Nanobody mutations at the interface with Actinopolymorpha immunity protein Imm1

The nanobody covered a surface of Imm1, an immunity protein from Actinopolymorpha, made of beta strands and neighbouring loops that mix aromatic, aliphatic and charged side chains. All structures and binding effects described here were computed, and only experiments could confirm them.

Target sequence: MADEPERPPDRFVLAYGDGPEMAEVSNVEELDALLDRITGEARADQCPCGVHIRTEAEWDGPRMSLGIGRDFSYLTFMTWHVDGDLDPGKPTEWWCGNDRGEIPAHRGIPVQTAREAAREFVRTGDLPTNVAWADNEASP

Starting nanobody: QVQLVESGGGLVQVGGSLRLSCVVSGSRSDNYEIGWYRQAPGKRREMVADILDYVMREYAGSVKGRFTISRDNAKKTSYLQMNNVKPEDTGVYYCRLAQRTAYWGQGTQVTVSS

Folding the sequences together gives this model.
Amino acid sequence: MADEPERPPDRFVLAYGDGPEMAEVSNVEELDALLDRITGEARADQCPCGVHIRTEAEWDGPRMSLGIGRDFSYLTFMTWHVDGDLDPGKPTEWWCGNDRGEIPAHRGIPVQTAREAAREFVRTGDLPTNVAWADNEASP
Amino acid sequence: QVQLVESGGGLVQVGGSLRLSCVVSGSRSDNYEIGWYRQAPGKRREMVADILDYVMREYAGSVKGRFTISRDNAKKTSYLQMNNVKPEDTGVYYCRLAQRTAYWGQGTQVTVSS
């Protein structure tokens, strides 16, 4: 029988920018510092970007993504997303280096909400609880 | 119930181009990880290109600048555009869908001839 609760992962890998760049963070303070720097770069370059965060688990472990560099963000965790109305009501563009992606309409959420979700993920290694997650698994 | 069907493999000359397709059935979510892996004889299966989320793409260093991965959510299809192919690109190419577990296609053979 397990005699200790499962510890949260000690390290998280962020992927962002060209390449993509890879960086490790081990706590919320390192996460916030990195996200602040990415935000500054995205705004200076006028190039809003996606940031992908994963654990170093042996298997395909938990992972999330968020948007940086606009007045709103988006948020995914595995196949789940968060609905929101802060976008312009149409798909929005985000970058990772030269790669462009589109986030569907009605996925814009407050930046601070996405940042708090990322902090919780780094603290726990698990699904953030500050948002209502949705999964659009429906037949056409 | 999830099924992945690769197509588009075949013989291609060095420097040529080929486009692989992977049709996904049995899943409705469009925010899952999907990508392409390859295996040459006697080697381990390796990542070629992967769409990690709506935005992030990752490429093996050996294919960056030559291969492009894309996804058409309306058609439930992922594509791997292979340009300027080299002999080392020869192998069986597999489509992979990652959710809580990985799903794999049956593979499609790509053979680069000089």

Residues are numbered sequentially along each chain, not by an antibody scheme. In the starting design, the binder's CDR2 lay across the strands, contacting target H52, S65, W94 and I103, among others. Binder E33 in CDR1 formed a salt bridge with target R63, and binder R96 in CDR3 formed another with target D60. Each mutant was made from, and compared with, the best design so far.

1. R96S was expected to be a weaker binder than the starting design. The CDR3 arginine had paired with target D60, whereas serine made no steady contact, and binder D53 and M56 lost packing against target S65 and P20, respectively. Despite some new CDR2 contacts, the small side chain probably removed an interaction without supplying an adequate substitute.

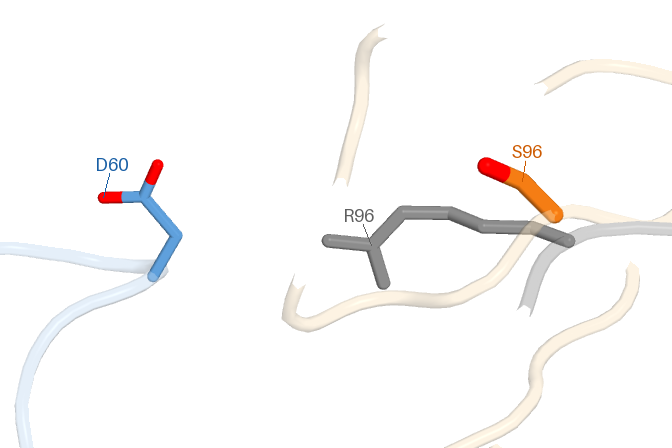
R96S beside target D60, with the old side chain in gray, the new one in orange and target residues in blue. Throughout, dashed lines are the polar contacts of just the one model drawn; only those that persist from model to model count as bonds in the text.

2. E33D gave a weaker predicted binder. The glutamate in CDR1 had formed a salt bridge with target R63, and the mutant could not be placed reliably on the target. Aspartate keeps the charge but is one methylene shorter, which suggests that reach mattered here.

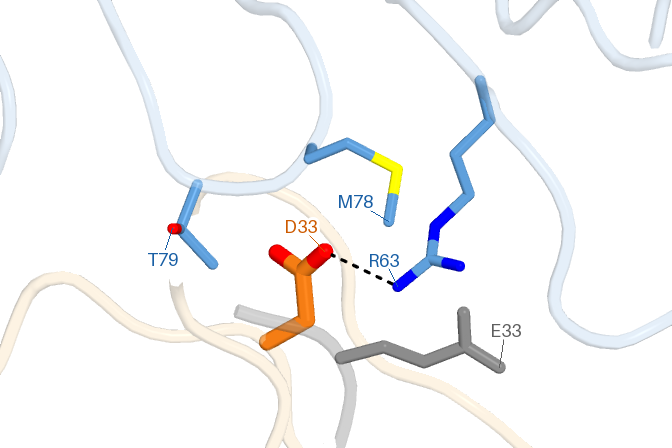
E33D with target R63, M78 and T79.

3. M56L was expected to bind about as well as the starting design and was not adopted. In CDR2, methionine had rested against target A15, P20, H52 and C96; leucine kept A15 and H52, dropped the other two and added G50. This patch apparently accepted either of these similarly sized hydrophobic side chains.

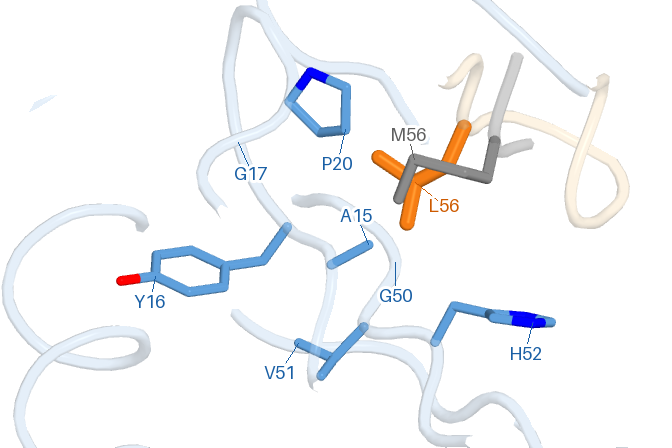
M56L among target A15, P20, G50 and H52.

4. E58Q+R96L was expected to be a stronger binder and became the best design so far. In CDR3, leucine exchanged the salt bridge with target D60 for packing against target W59. In CDR2, the glutamate had leaned on target M22, while glutamine only grazed that region, and binder K64 lost its hydrogen bond to the target G19 backbone. Unlike serine, leucine offered the tryptophan ring a nonpolar partner, a plausible source of the gain, although neither mutation was tested alone.

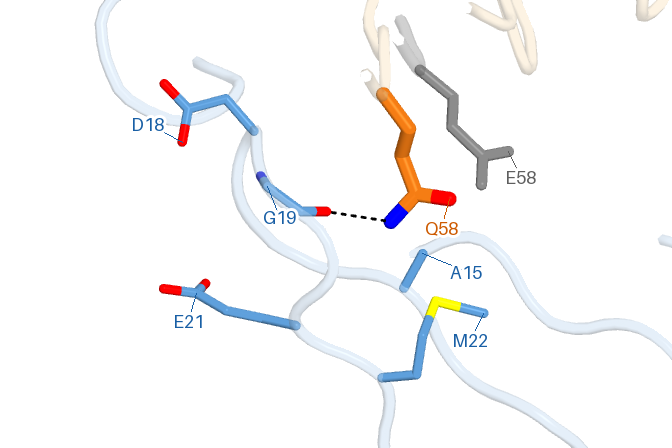
E58Q near target A15, G19, E21 and M22.

5. With Q58Y+A98Q, the prediction was for a weaker binder than E58Q+R96L. Tyrosine settled against target M22, and the CDR3 glutamine hydrogen-bonded to target R63, replacing the alanine's contact with target W59. Binder L96 also left W59, and binder R28 stopped packing against target E137. The new contacts may not have repaid the lost cover on the tryptophan, but the two mutations' effects could not be separated.

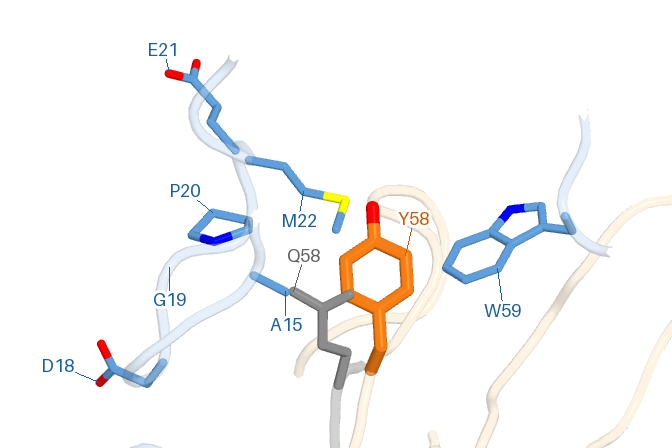
Q58Y with target A15, the D18 to M22 loop and W59.

6. A102F was expected to be a weaker binder. This CDR3 alanine had touched target W59 and D60; phenylalanine instead spread across D60, G61, R63 and M78. Binder R100 gained a salt bridge with target D135, while binder R28 lost packing on target E137. The wider footprint did not help, perhaps because the large ring could not occupy the alanine's place beside W59.

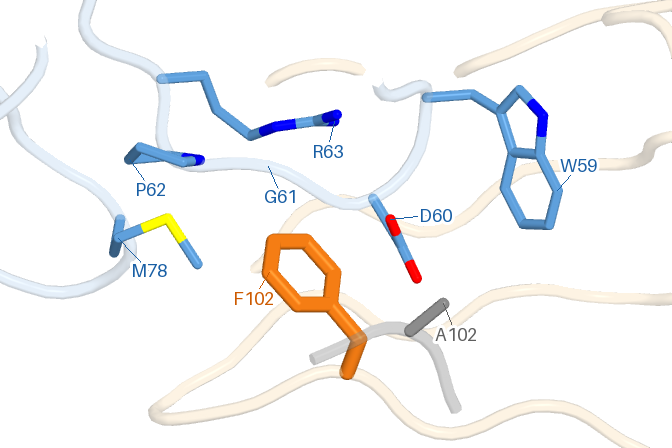
A102F with target W59, D60, G61, R63 and M78.

7. D53E+L96I yielded a far weaker predicted binder. Binder D53 in CDR2 had hydrogen-bonded to target S65, and binder L96 had lain against target W59, but no dependable pose emerged for the mutant. A longer acid could misplace the hydrogen bond, and branching nearer the backbone could spoil the fit to the tryptophan. Either or both may have been responsible.

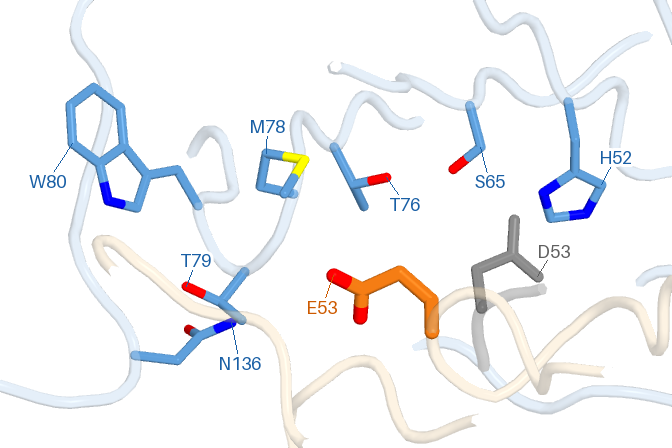
D53E with target H52, S65, T76 and M78.

8. N31K+Y32E, in CDR1, was expected to be a much weaker binder. The asparagine had made a hydrogen bond to the backbone of target M78, and the tyrosine had just brushed target T79. Introducing two charges where a short, neutral amide met the backbone may have been costly, but the mutant's placement was too uncertain to reveal a cause.

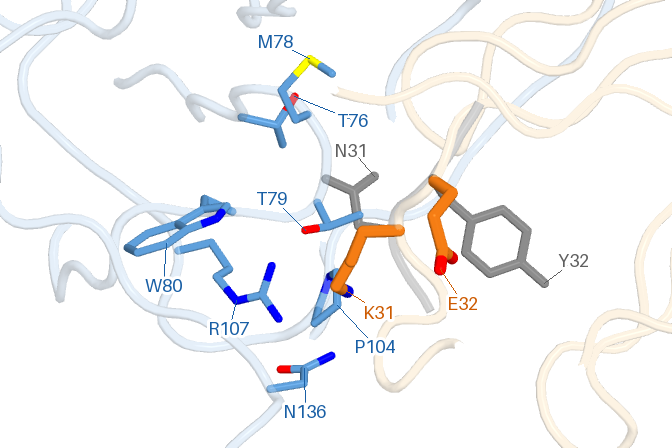
N31K+Y32E laid onto the earlier design's pose, with target M78, T79 and W80.

9. For V55I+R57Y, the expectation was a far weaker binder. In CDR2, the valine had nestled among target W94, W95, G101 and I103, while the arginine had only skimmed target C96, D99 and R100. No reliable complex was obtained. Isoleucine may have crowded the valine's site, or tyrosine may have suited the vicinity of acidic D99 less well than arginine did.

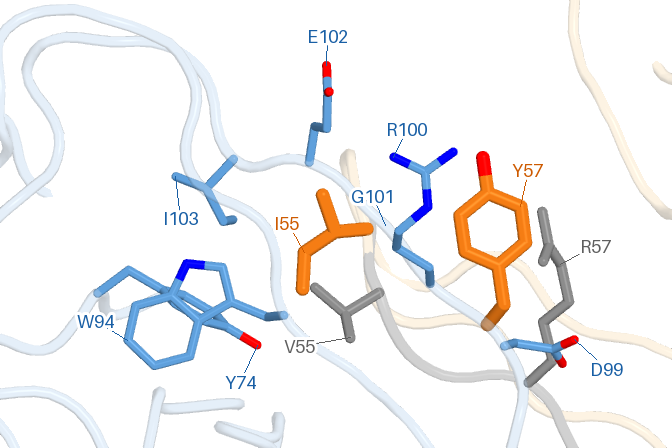
V55I+R57Y with target Y74, W94, D99, G101 and I103.

10. R28K left predicted binding essentially unchanged and was not carried forward. The CDR1 arginine had engaged target E137 through a salt bridge, a backbone hydrogen bond and packing, whereas lysine scarcely reached it. Those specific contacts therefore seemed to contribute little, at least while a positive charge remained.

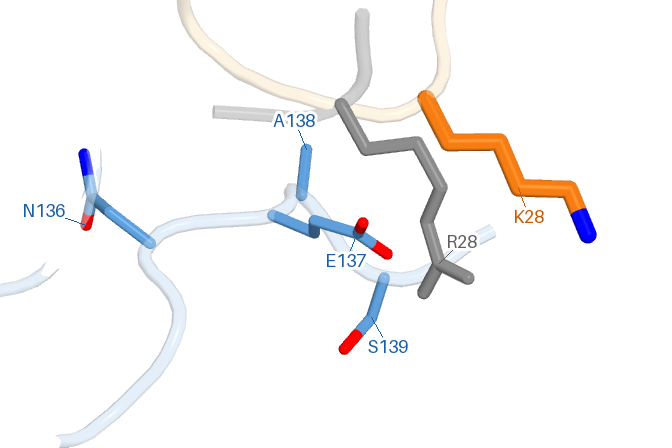
R28K beside target N136, E137, A138 and S139.

11. D30S+Y54T was expected to be a much weaker binder. Binder D30 in CDR1 had hydrogen-bonded to target N136, and binder Y54 in CDR2 had covered target I103 and P104. Threonine offers far less surface to such nonpolar residues than an aromatic ring does. However, the mutant had no trustworthy pose, and the loss could not be assigned to either mutation.

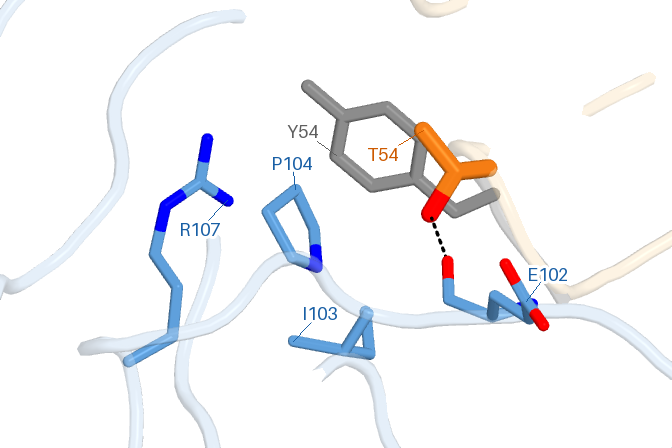
Y54T with target E102, I103, P104 and R107.

12. R28S+M56I produced a weaker predicted binder. Serine gave up the arginine's contacts with target E137. Isoleucine kept target G50 and C96, lost A15 and picked up V51 and H52. Additions elsewhere, including a hydrogen bond from binder D53 to target Y74, did not compensate. Since R28K and M56L had each been tolerated, the lost positive charge or the beta-branched shape might explain the difference.

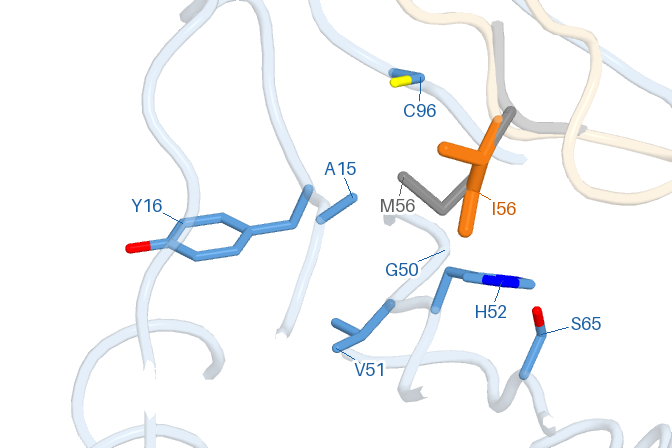
M56I among target A15, G50, V51, H52 and C96.

13. A98I was expected to be a stronger binder and joined E58Q+R96L in the best design so far. The CDR3 isoleucine retained the alanine's contact with target W59 and extended to target R63, against which binder E33 no longer packed, though their salt bridge persisted. Binder Y37, in the framework, gained a hydrogen bond to target E58, and binder Q58 gained packing on target A15 and a hydrogen bond to the target G17 backbone. The larger aliphatic group probably filled space between the tryptophan and arginine, whereas glutamine in mutant 5 had engaged only the arginine.

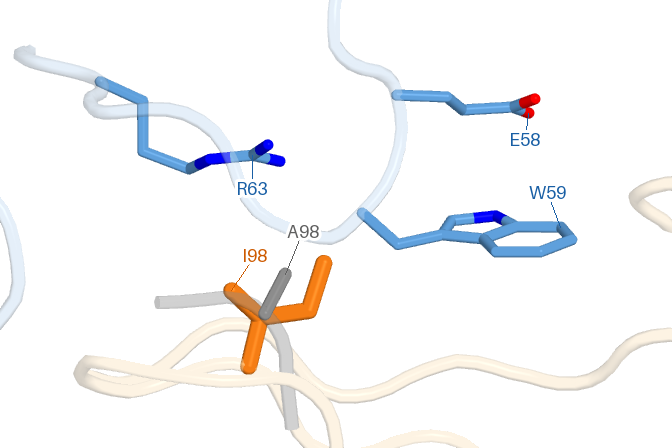
A98I with target E58, W59 and R63.

14. Y59L+R100Q was expected to be a far weaker binder than the design carrying A98I. Binder Y59 in CDR2 had shared a backbone-to-backbone hydrogen bond with target D18; leucine made only a glancing contact with target P20. In CDR3, the arginine's packing on target W80 gave way to a glutamine hydrogen bond with target D135. The pose shifted, breaking the hydrogen bonds from binder N31 to target M78 and from binder Y37 to target E58. One or both original side chains may thus have helped orient the nanobody.

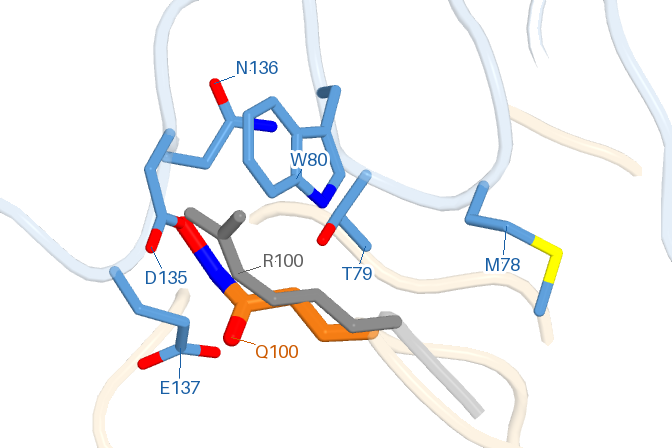
R100Q with the old binder laid onto the new pose, near target T79, W80 and D135.

15. Q58L+Q99A resulted in a much weaker predicted binder. Binder Q58 had contacted target A15 and M22 and hydrogen-bonded to the G17 backbone; leucine, whose side chain cannot form that bond, lay against target P20 instead. In CDR3, binder Q99 had rested on target T79, which alanine hardly reached. The bond from binder Y37 to target E58 also disappeared. Loosening at both sites probably contributed, in unknown proportions.

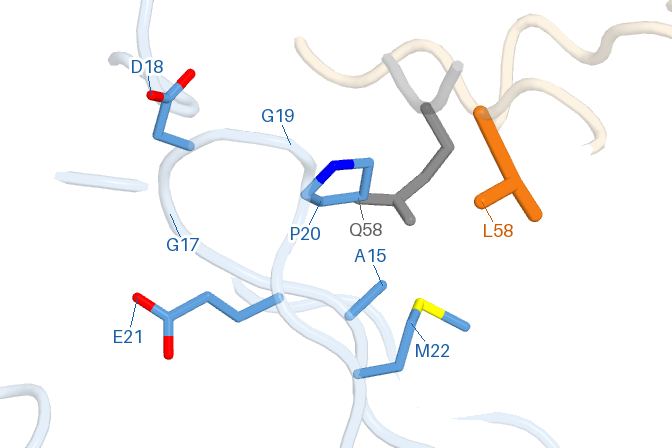
Q58L with target A15, G17, P20 and M22.

The best design overall carried E58Q+R96L+A98I. It was expected to be a far stronger binder than the starting nanobody, and its interface was modelled with confidence.

Final nanobody: QVQLVESGGGLVQVGGSLRLSCVVSGSRSDNYEIGWYRQAPGKRREMVADILDYVMRQYAGSVKGRFTISRDNAKKTSYLQMNNVKPEDTGVYYCLLIQRTAYWGQGTQVTVSS

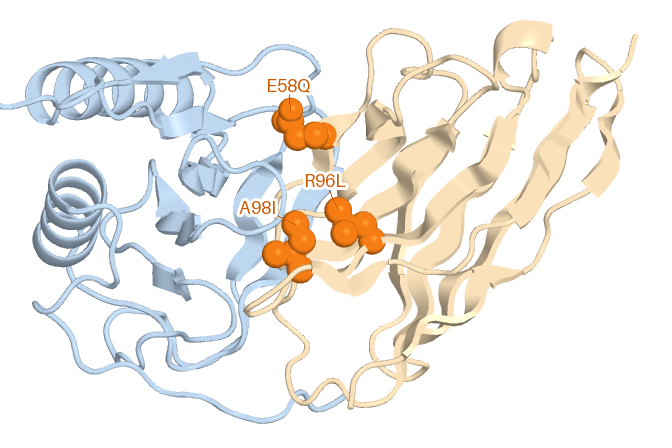
The final complex, with the target in pale blue, the binder in pale orange and side chains that differ from the start as orange spheres.

The predictions favored a binder that surrounds target W59 with nonpolar side chains of suitable size: L96, I98 and a small A102 in CDR3, supported by framework Y37 and W104. Beside them, target R63 was better served by glutamate than by aspartate at binder position 33. Across the strands, the favored design kept binder D53 bonded to target S65, aromatic Y54 on target I103 and P104, compact V55 near target W94, and methionine at position 56, where leucine was also tolerated. At the loops, it used binder N31, Q58 and Y59 for hydrogen bonds to the target backbone, while position 28 accepted arginine or lysine.

The predictions disfavored serine at binder position 96 and phenylalanine at 102. They also argued against replacing binder N31, D53, Y54, V55, Q58 or Y59, although that evidence came only from paired mutations. Conservative substitutions were not reliably safe, and extra contacts did not improve predicted binding when packing on target W59 was given up.